Side-chain recognition between a nanobody and a hydrogenase maturation protease

The target, a hydrogenase maturation protease from Pseudomonadota: MSIDKEATLILGVGNTLLTDEGAGIHALNHLESLYPDTPHLTFLDGGTLSFTLAAYIEECNNLIVFDAAELHQPAGSVSAFVGEEMDEFLGRARRSAHEVALLDLIDIARLTGHMPEHRALIGIQPETIEWGMEPSDVVRAGIDKARDEAVTLIEQWHPSGEERVATVA

The starting binder, a nanobody of 118 residues: QWQLVESGGGLVQAGGSLRLSCTASGFPIEGKSVGWYRQTAGNEREWVAFILASDLLYYADSVKGRFTISRDNAKNTVYLQMNSLKPEDTAVYYCATLNSDDYNPLSWGQGTPVTVSS

Structure prediction before any mutation:
């Protein structure tokens, strides 16, 4: 079964009960609000991540991941790691179970040969991680920047108006 | 010099068992994602089983319940225990690992042939 070149998975990662740790989920929700009724975009709350998400990744051509990440930049900063830059970023040694789980999902895709043709991690530098449902003010601005980075990538990766939508399912 | 060496292949009757080994030298196998693949003549390699960096296990449907992948860090080795072997399992078996440097390429061994006779 061939993969639809428009098929795009938008994955938000994190925990919205821990202030800025939920930034990836908030960015996902903000982006989804811009794309009602857009069948080629799948918006998925990845939460604590599980390997059952491997099938979603294997079935998409384009992958965008939102995550609160240590960027060594001022709080609220946003960086997009596109293609091999994403691979390099995820390959760095990290201790969080969350980063290990995301690496596992990417490794499954790579080992099976189903790596998305286009992929990016959009990281948001957190300020605070404590109990709370709301991100800090500086991270709120970062969430909007992350959403806008994703819009740019979606438009860049969407085949132009000449896209021949494959009817193979 | 980093390399993987497969061993343990051979001739076995249907219903029998073999244990394949993938031994790493020059780097620790601990914390690496390692896959077993197999290839029959004229076909592309197909994946069989993975042990991920987290030690999570992942199997192809054709081998679930019959094959078991495991890791022994002290011996720097990944094993593939193959039980209830079928003639369809006849292939050259390869292990590969994801390199953890920036390019993340698969590094392959030379393969170990397995023949399952009826």

The site was largely helical and centred on target residues D104 to T112. Binder S33 in CDR1 hydrogen-bonded to target D107, binder S54 in CDR2 to target D104, and framework Y37 to the backbone of target L111. The binder's W47, F50, L52 and Y58 together covered target I108, L111 and T112, while its L56 met target F51. From CDR3, L98 rested against target D107, R110 and L111.

Numbering is sequential along each chain and follows no antibody scheme. All structures and outcomes here were computed rather than measured, and real binding may differ. Each step modified the best design so far, called the parent sequence.

1. Following S54Y, the complex showed greatly impaired predicted binding. The binder's serine had offered a hydroxyl to target D104, and with tyrosine no reliable binding arrangement emerged. Tyrosine carries its hydroxyl beyond a bulky ring, which probably could not be accommodated so near the carboxylate.

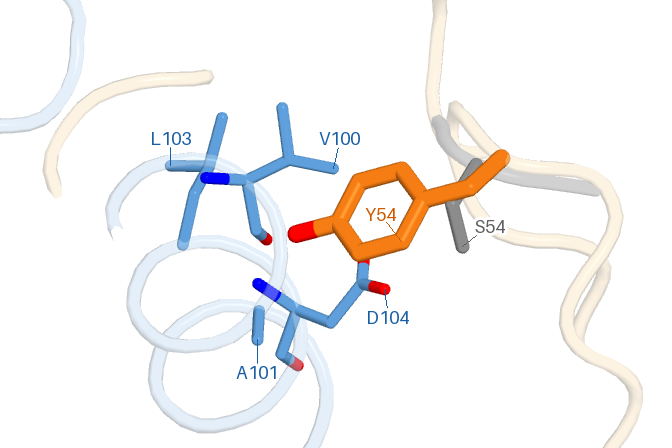
S54Y overlaid on the parent's pose near target V100, L103 and D104, with the old side chain gray, the new one orange and target residues blue. These views use one predicted model apiece and draw its polar contacts as dashes; only those that persist from model to model count as bonds in the text.

2. In silico, the F50W+N104Q variant's affinity fell far below that of the parent sequence. Binder F50 had lain against target L111 and T112, whereas binder N104 in CDR3 only grazed target R110. The variant could not be placed with confidence. Crowding by the larger indole was plausible, but the two substitutions were not separated.

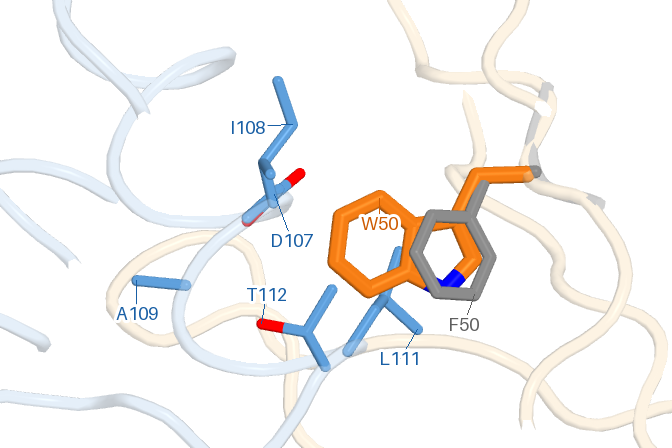
F50W overlaid on the parent's pose, beside target I108, L111 and T112.

3. When F50V+S100Q was applied, contact with the target was expected to weaken sharply. No dependable pose remained. Valine may have been too short to reach target L111 and T112 as the phenyl ring had, although the change at binder S100, a CDR3 residue that had merely brushed target G91, could also have contributed.

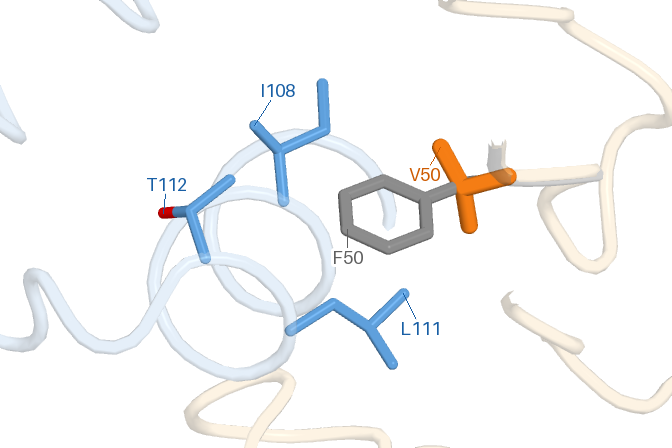
F50V superimposed on the parent's pose, with target I108, L111 and T112.

4. Following F50S+Y58F, modelled binding was severely impaired, and the binder's placement became uncertain. Serine removed the ring that had covered target L111 and T112, while phenylalanine kept the ring that had met target I108 and shed only a hydroxyl. Lost nonpolar surface at binder position 50 seemed the likelier cause, though neither substitution was tested alone.

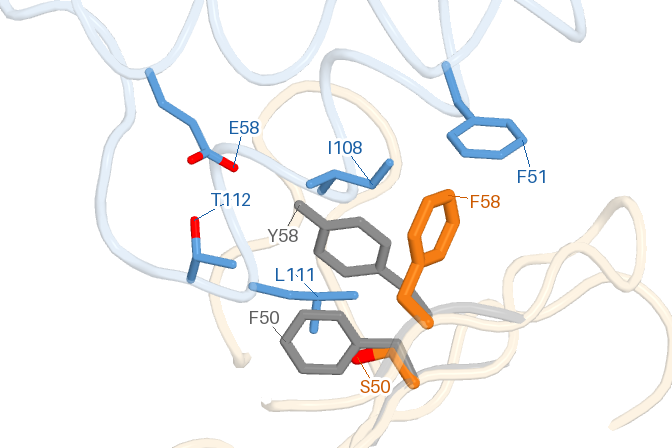
F50S+Y58F overlaid on the parent's pose, near target F51, I108, L111 and T112.

5. The computed affinity of the L106I variant declined steeply relative to the parent sequence. Binder L106 in CDR3 had made only glancing contact with target L111, yet its isomer left no convincing complex. That contact did not explain so large a loss; branching closer to the backbone may have disturbed the loop.

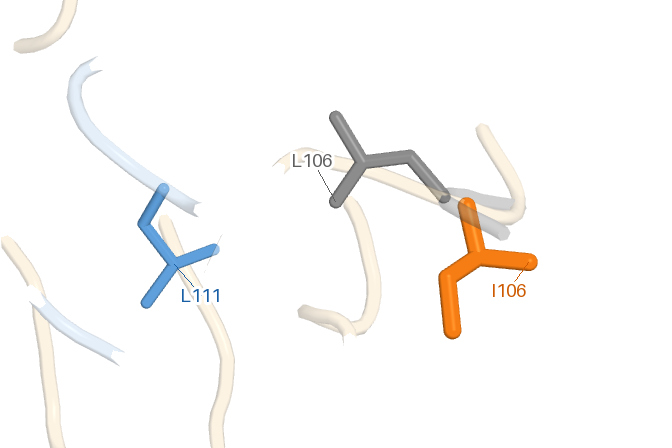
L106I superimposed on the parent's pose, next to target L111.

6. With S33Y+L98I, the hold on the target was predicted to weaken greatly. Both original binder residues had touched target D107, with S33 supplying a hydrogen bond and L98 extending to target R110 and L111. The variant had no well-defined pose. A ring in place of the small serine, altered branching at position 98, or both could have spoiled this fit.

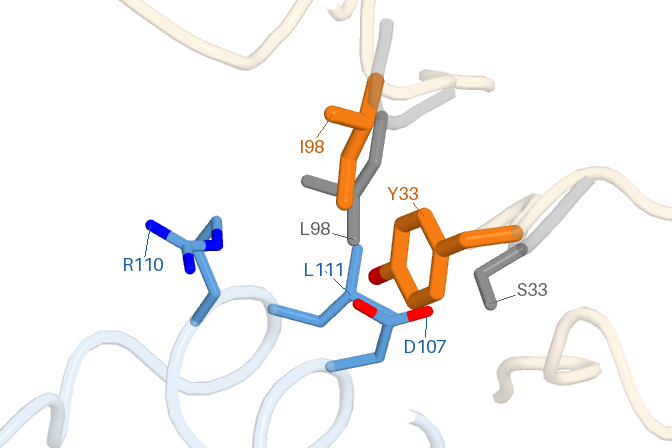
S33Y+L98I overlaid on the parent's pose, with target D107, R110 and L111.

7. Following S33Y+D102R, predicted binding was impaired, and again no trustworthy pose was found. Binder D102 in CDR3 had lacked a lasting partner on the target, whereas S33 had bonded to target D107. A second loss involving S33Y cast suspicion on the tyrosine, although the effect of the charge reversal remained unknown.

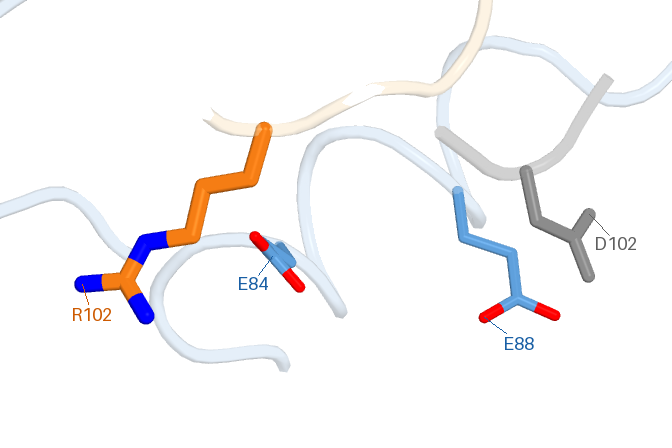
D102R superimposed on the parent's pose, near target E84 and E88.

8. In silico, the F50L+S54T variant's affinity dropped far below the parent's. Leucine preserved hydrophobicity opposite target L111 and T112, and threonine preserved a hydroxyl for target D104, but the resulting contacts could not be assigned reliably. Shape, as well as chemical class, apparently mattered at one or both positions.

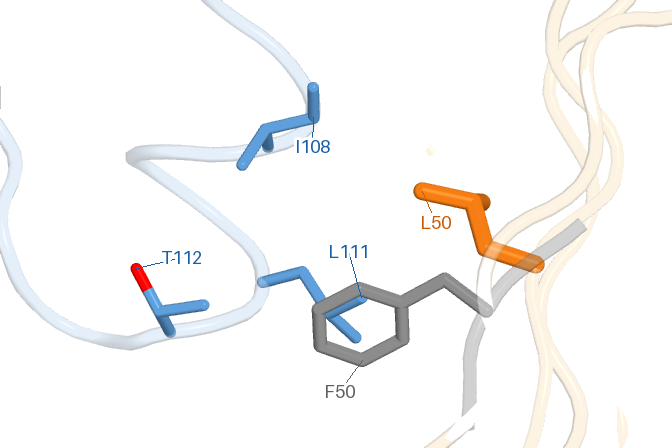
F50L beside target I108, L111 and T112.

9. When S33R+L98Y was applied, association was expected to weaken markedly. Arginine might have seemed a natural partner for target D107, which binder S33 and L98 had both contacted, but no credible complex resulted. Both substitutions added bulk around the same aspartate, and this step alone could not tell their effects apart.

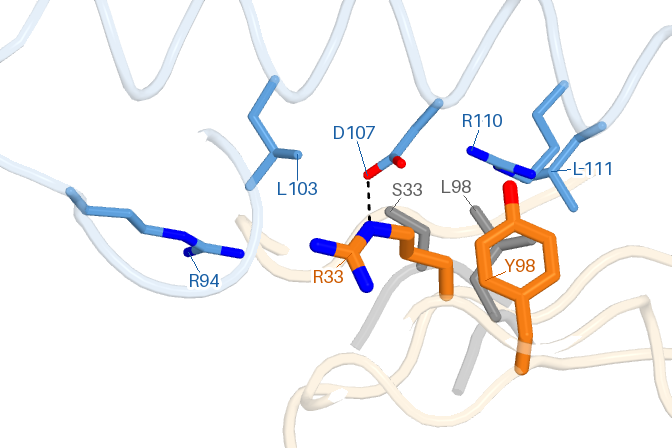
S33R+L98Y among target R94, L103, D107, R110 and L111.

10. Following A53S+L98Y, the complex showed improved predicted binding, and the variant became the parent sequence. Binder A53 in CDR2 had made no persistent contact, but S53 hydrogen-bonded to target D107. Binder Y98 also bonded to that aspartate while retaining leucine's contacts with target R110 and L111. Added hydroxyl donors plausibly suited the carboxylate, though the credit could not be divided. Since tyrosine was tolerated here, the loss in step 9 probably involved S33R.

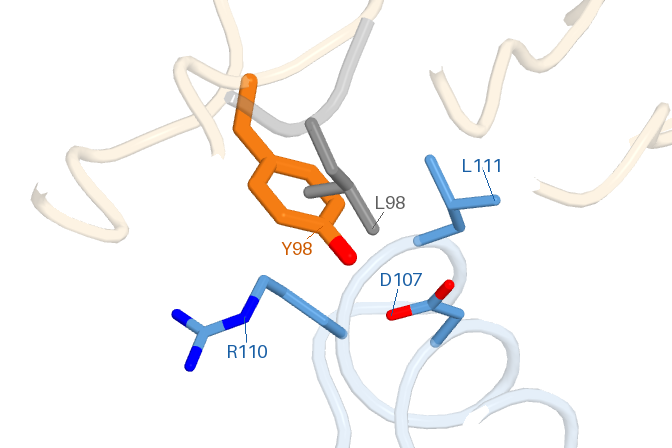
L98Y against target D107, R110 and L111.

11. The L56Y variant's computed affinity was on par with that of the parent sequence. At this CDR2 position, tyrosine lay against target F51 as leucine had, suggesting that either an aliphatic or an aromatic surface could serve. Elsewhere, binder Y103 lost its packing against target R110. The substitution was not carried into the next step.

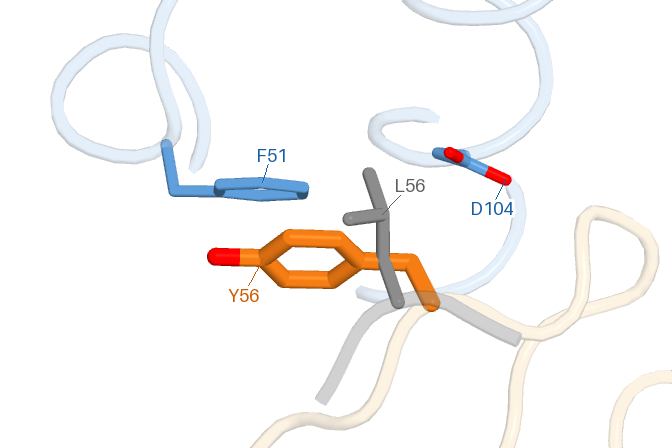
L56Y near target F51 and D104.

12. When P105N was applied, binding was predicted to strengthen, and the substitution was kept. Neither residue at this CDR3 position touched the target consistently, but other contacts shifted. Binder Y98 settled against target D107 and binder Y103 against target E88, while binder D102 approached the similarly charged target E84. The bond from binder S53 to target D107 disappeared, as did packing of binder F50 on target I108 and binder Y98 on target L111. Removing proline may have let the loop relax, but these mixed changes gave no clear explanation.

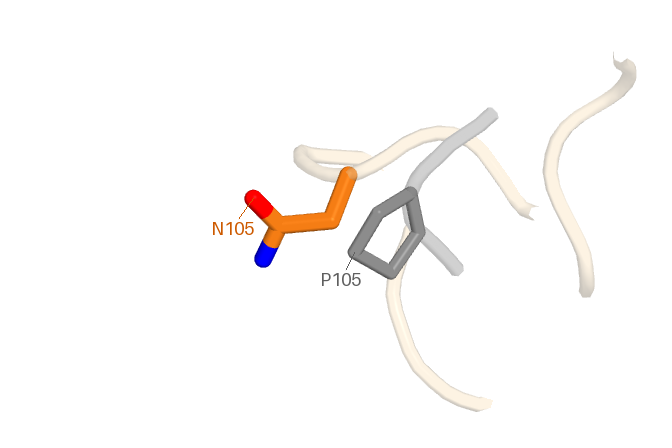
P105N on the binder, with no target residue near enough to be drawn.

13. Following N104Y, modelled binding was greatly impaired. Binder N104 by now hydrogen-bonded to target R119, on a strand, and tyrosine did so too. However, binder Y103 lost contact with target E88, and binder D102 was no longer near target E84. The larger side chain may have displaced the loop, at a cost exceeding any relief of charge repulsion.

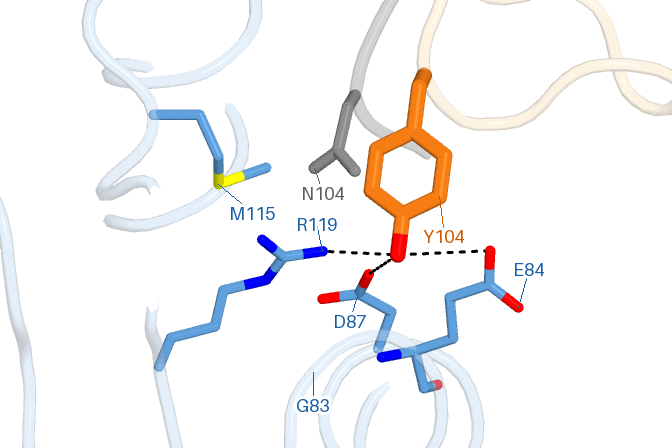
Binder N104Y near target E84, D87, M115 and R119.

14. In silico, the S33K variant's affinity declined drastically relative to the parent sequence. Serine had fitted against target D107 and hydrogen-bonded to it, whereas lysine gave no secure pose despite its complementary charge. This single substitution agreed with the earlier pairs containing tyrosine or arginine here: binder position 33 appeared to have room only for a small residue.

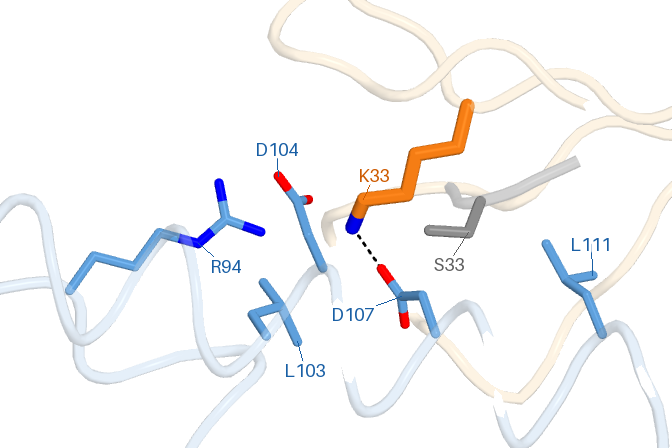
S33K among target R94, L103, D104, D107 and L111.

15. With L56Y+N104D, contact with the target was expected to strengthen, and both substitutions entered the parent sequence. Binder D104 replaced asparagine's hydrogen bond to target R119 with a salt bridge, despite lying near the negative target E84, while binder Y56 maintained contact with target F51. Binder Y98 gained a hydrogen bond to target R110, binder Y58 lost a contact with target F51, and binder D102 was no longer close to target E84. Because L56Y alone had been neutral, albeit in an earlier parent, the salt bridge was the more probable source of the gain.

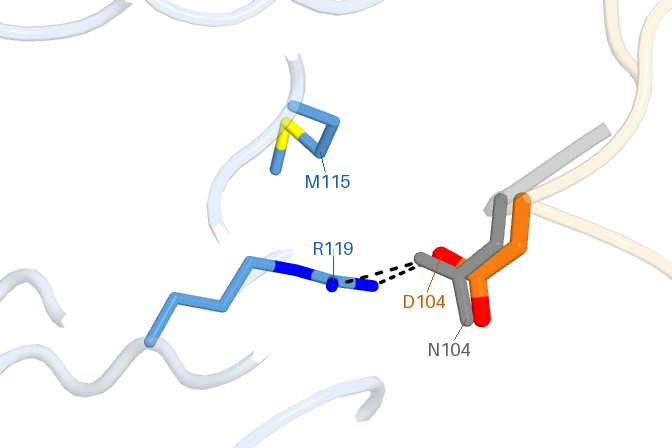
Binder N104D beside target M115 and R119.

16. Following L52K, predicted binding was severely impaired, and the parent sequence was retained. Binder L52 in CDR2 had nestled against target D104 and I108; with lysine, the binding geometry was unresolved. Although an aspartate lay nearby, losing leucine's nonpolar fit and partly burying a charge probably cost more than an ion pair could return.

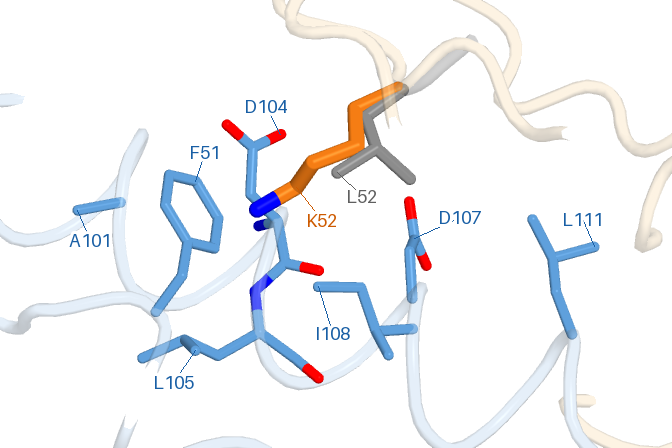
L52K overlaid on the parent's pose, near target F51, D104, D107 and I108.

The best design overall came from step 15 and carried A53S+L56Y+L98Y+N104D+P105N. It was predicted to bind far better than the starting nanobody, with a confidently modelled interface.

Its sequence was: QWQLVESGGGLVQAGGSLRLSCTASGFPIEGKSVGWYRQTAGNEREWVAFILSSDYLYYADSVKGRFTISRDNAKNTVYLQMNSLKPEDTAVYYCATYNSDDYDNLSWGQGTPVTVSS

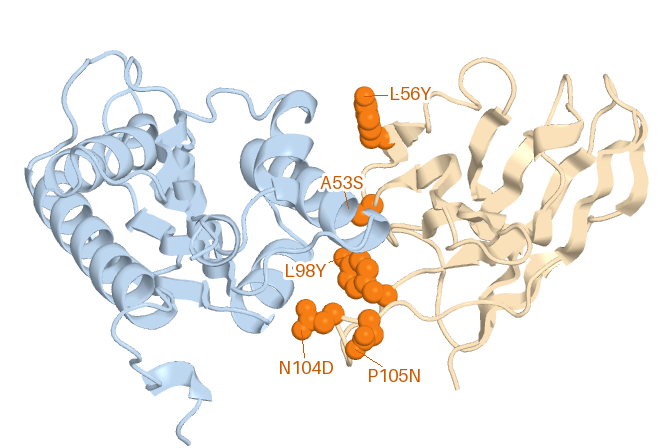
The whole final complex, with the target pale blue, the binder pale orange and side chains that differ from the start as orange spheres.

The predictions favored a binder that met the target's helical aspartates with hydroxyl groups: small serines at binder positions 33 and 54 for target D107 and D104, respectively, and a tyrosine at 98 bridging target D107 and R110. Beside these, they favored nonpolar cover of target I108, L111 and T112 by binder W47, F50, L52, Y58 and L106, with binder Y37 bonding to the target backbone. Either leucine or tyrosine at binder position 56 suited target F51. In CDR3, the preferred arrangement had Y103 against target E84, D87 and E88, an aspartate at 104 paired with target R119, and asparagine in place of proline at 105.

The predictions disfavored bulky replacements at binder positions 33, 54 and 104, lysine at 33 or 52 despite the acidic surface opposite, and isoleucine at 106. Every replacement of binder F50 also fared poorly, though always alongside a second substitution, so phenylalanine remained the best-supported choice there.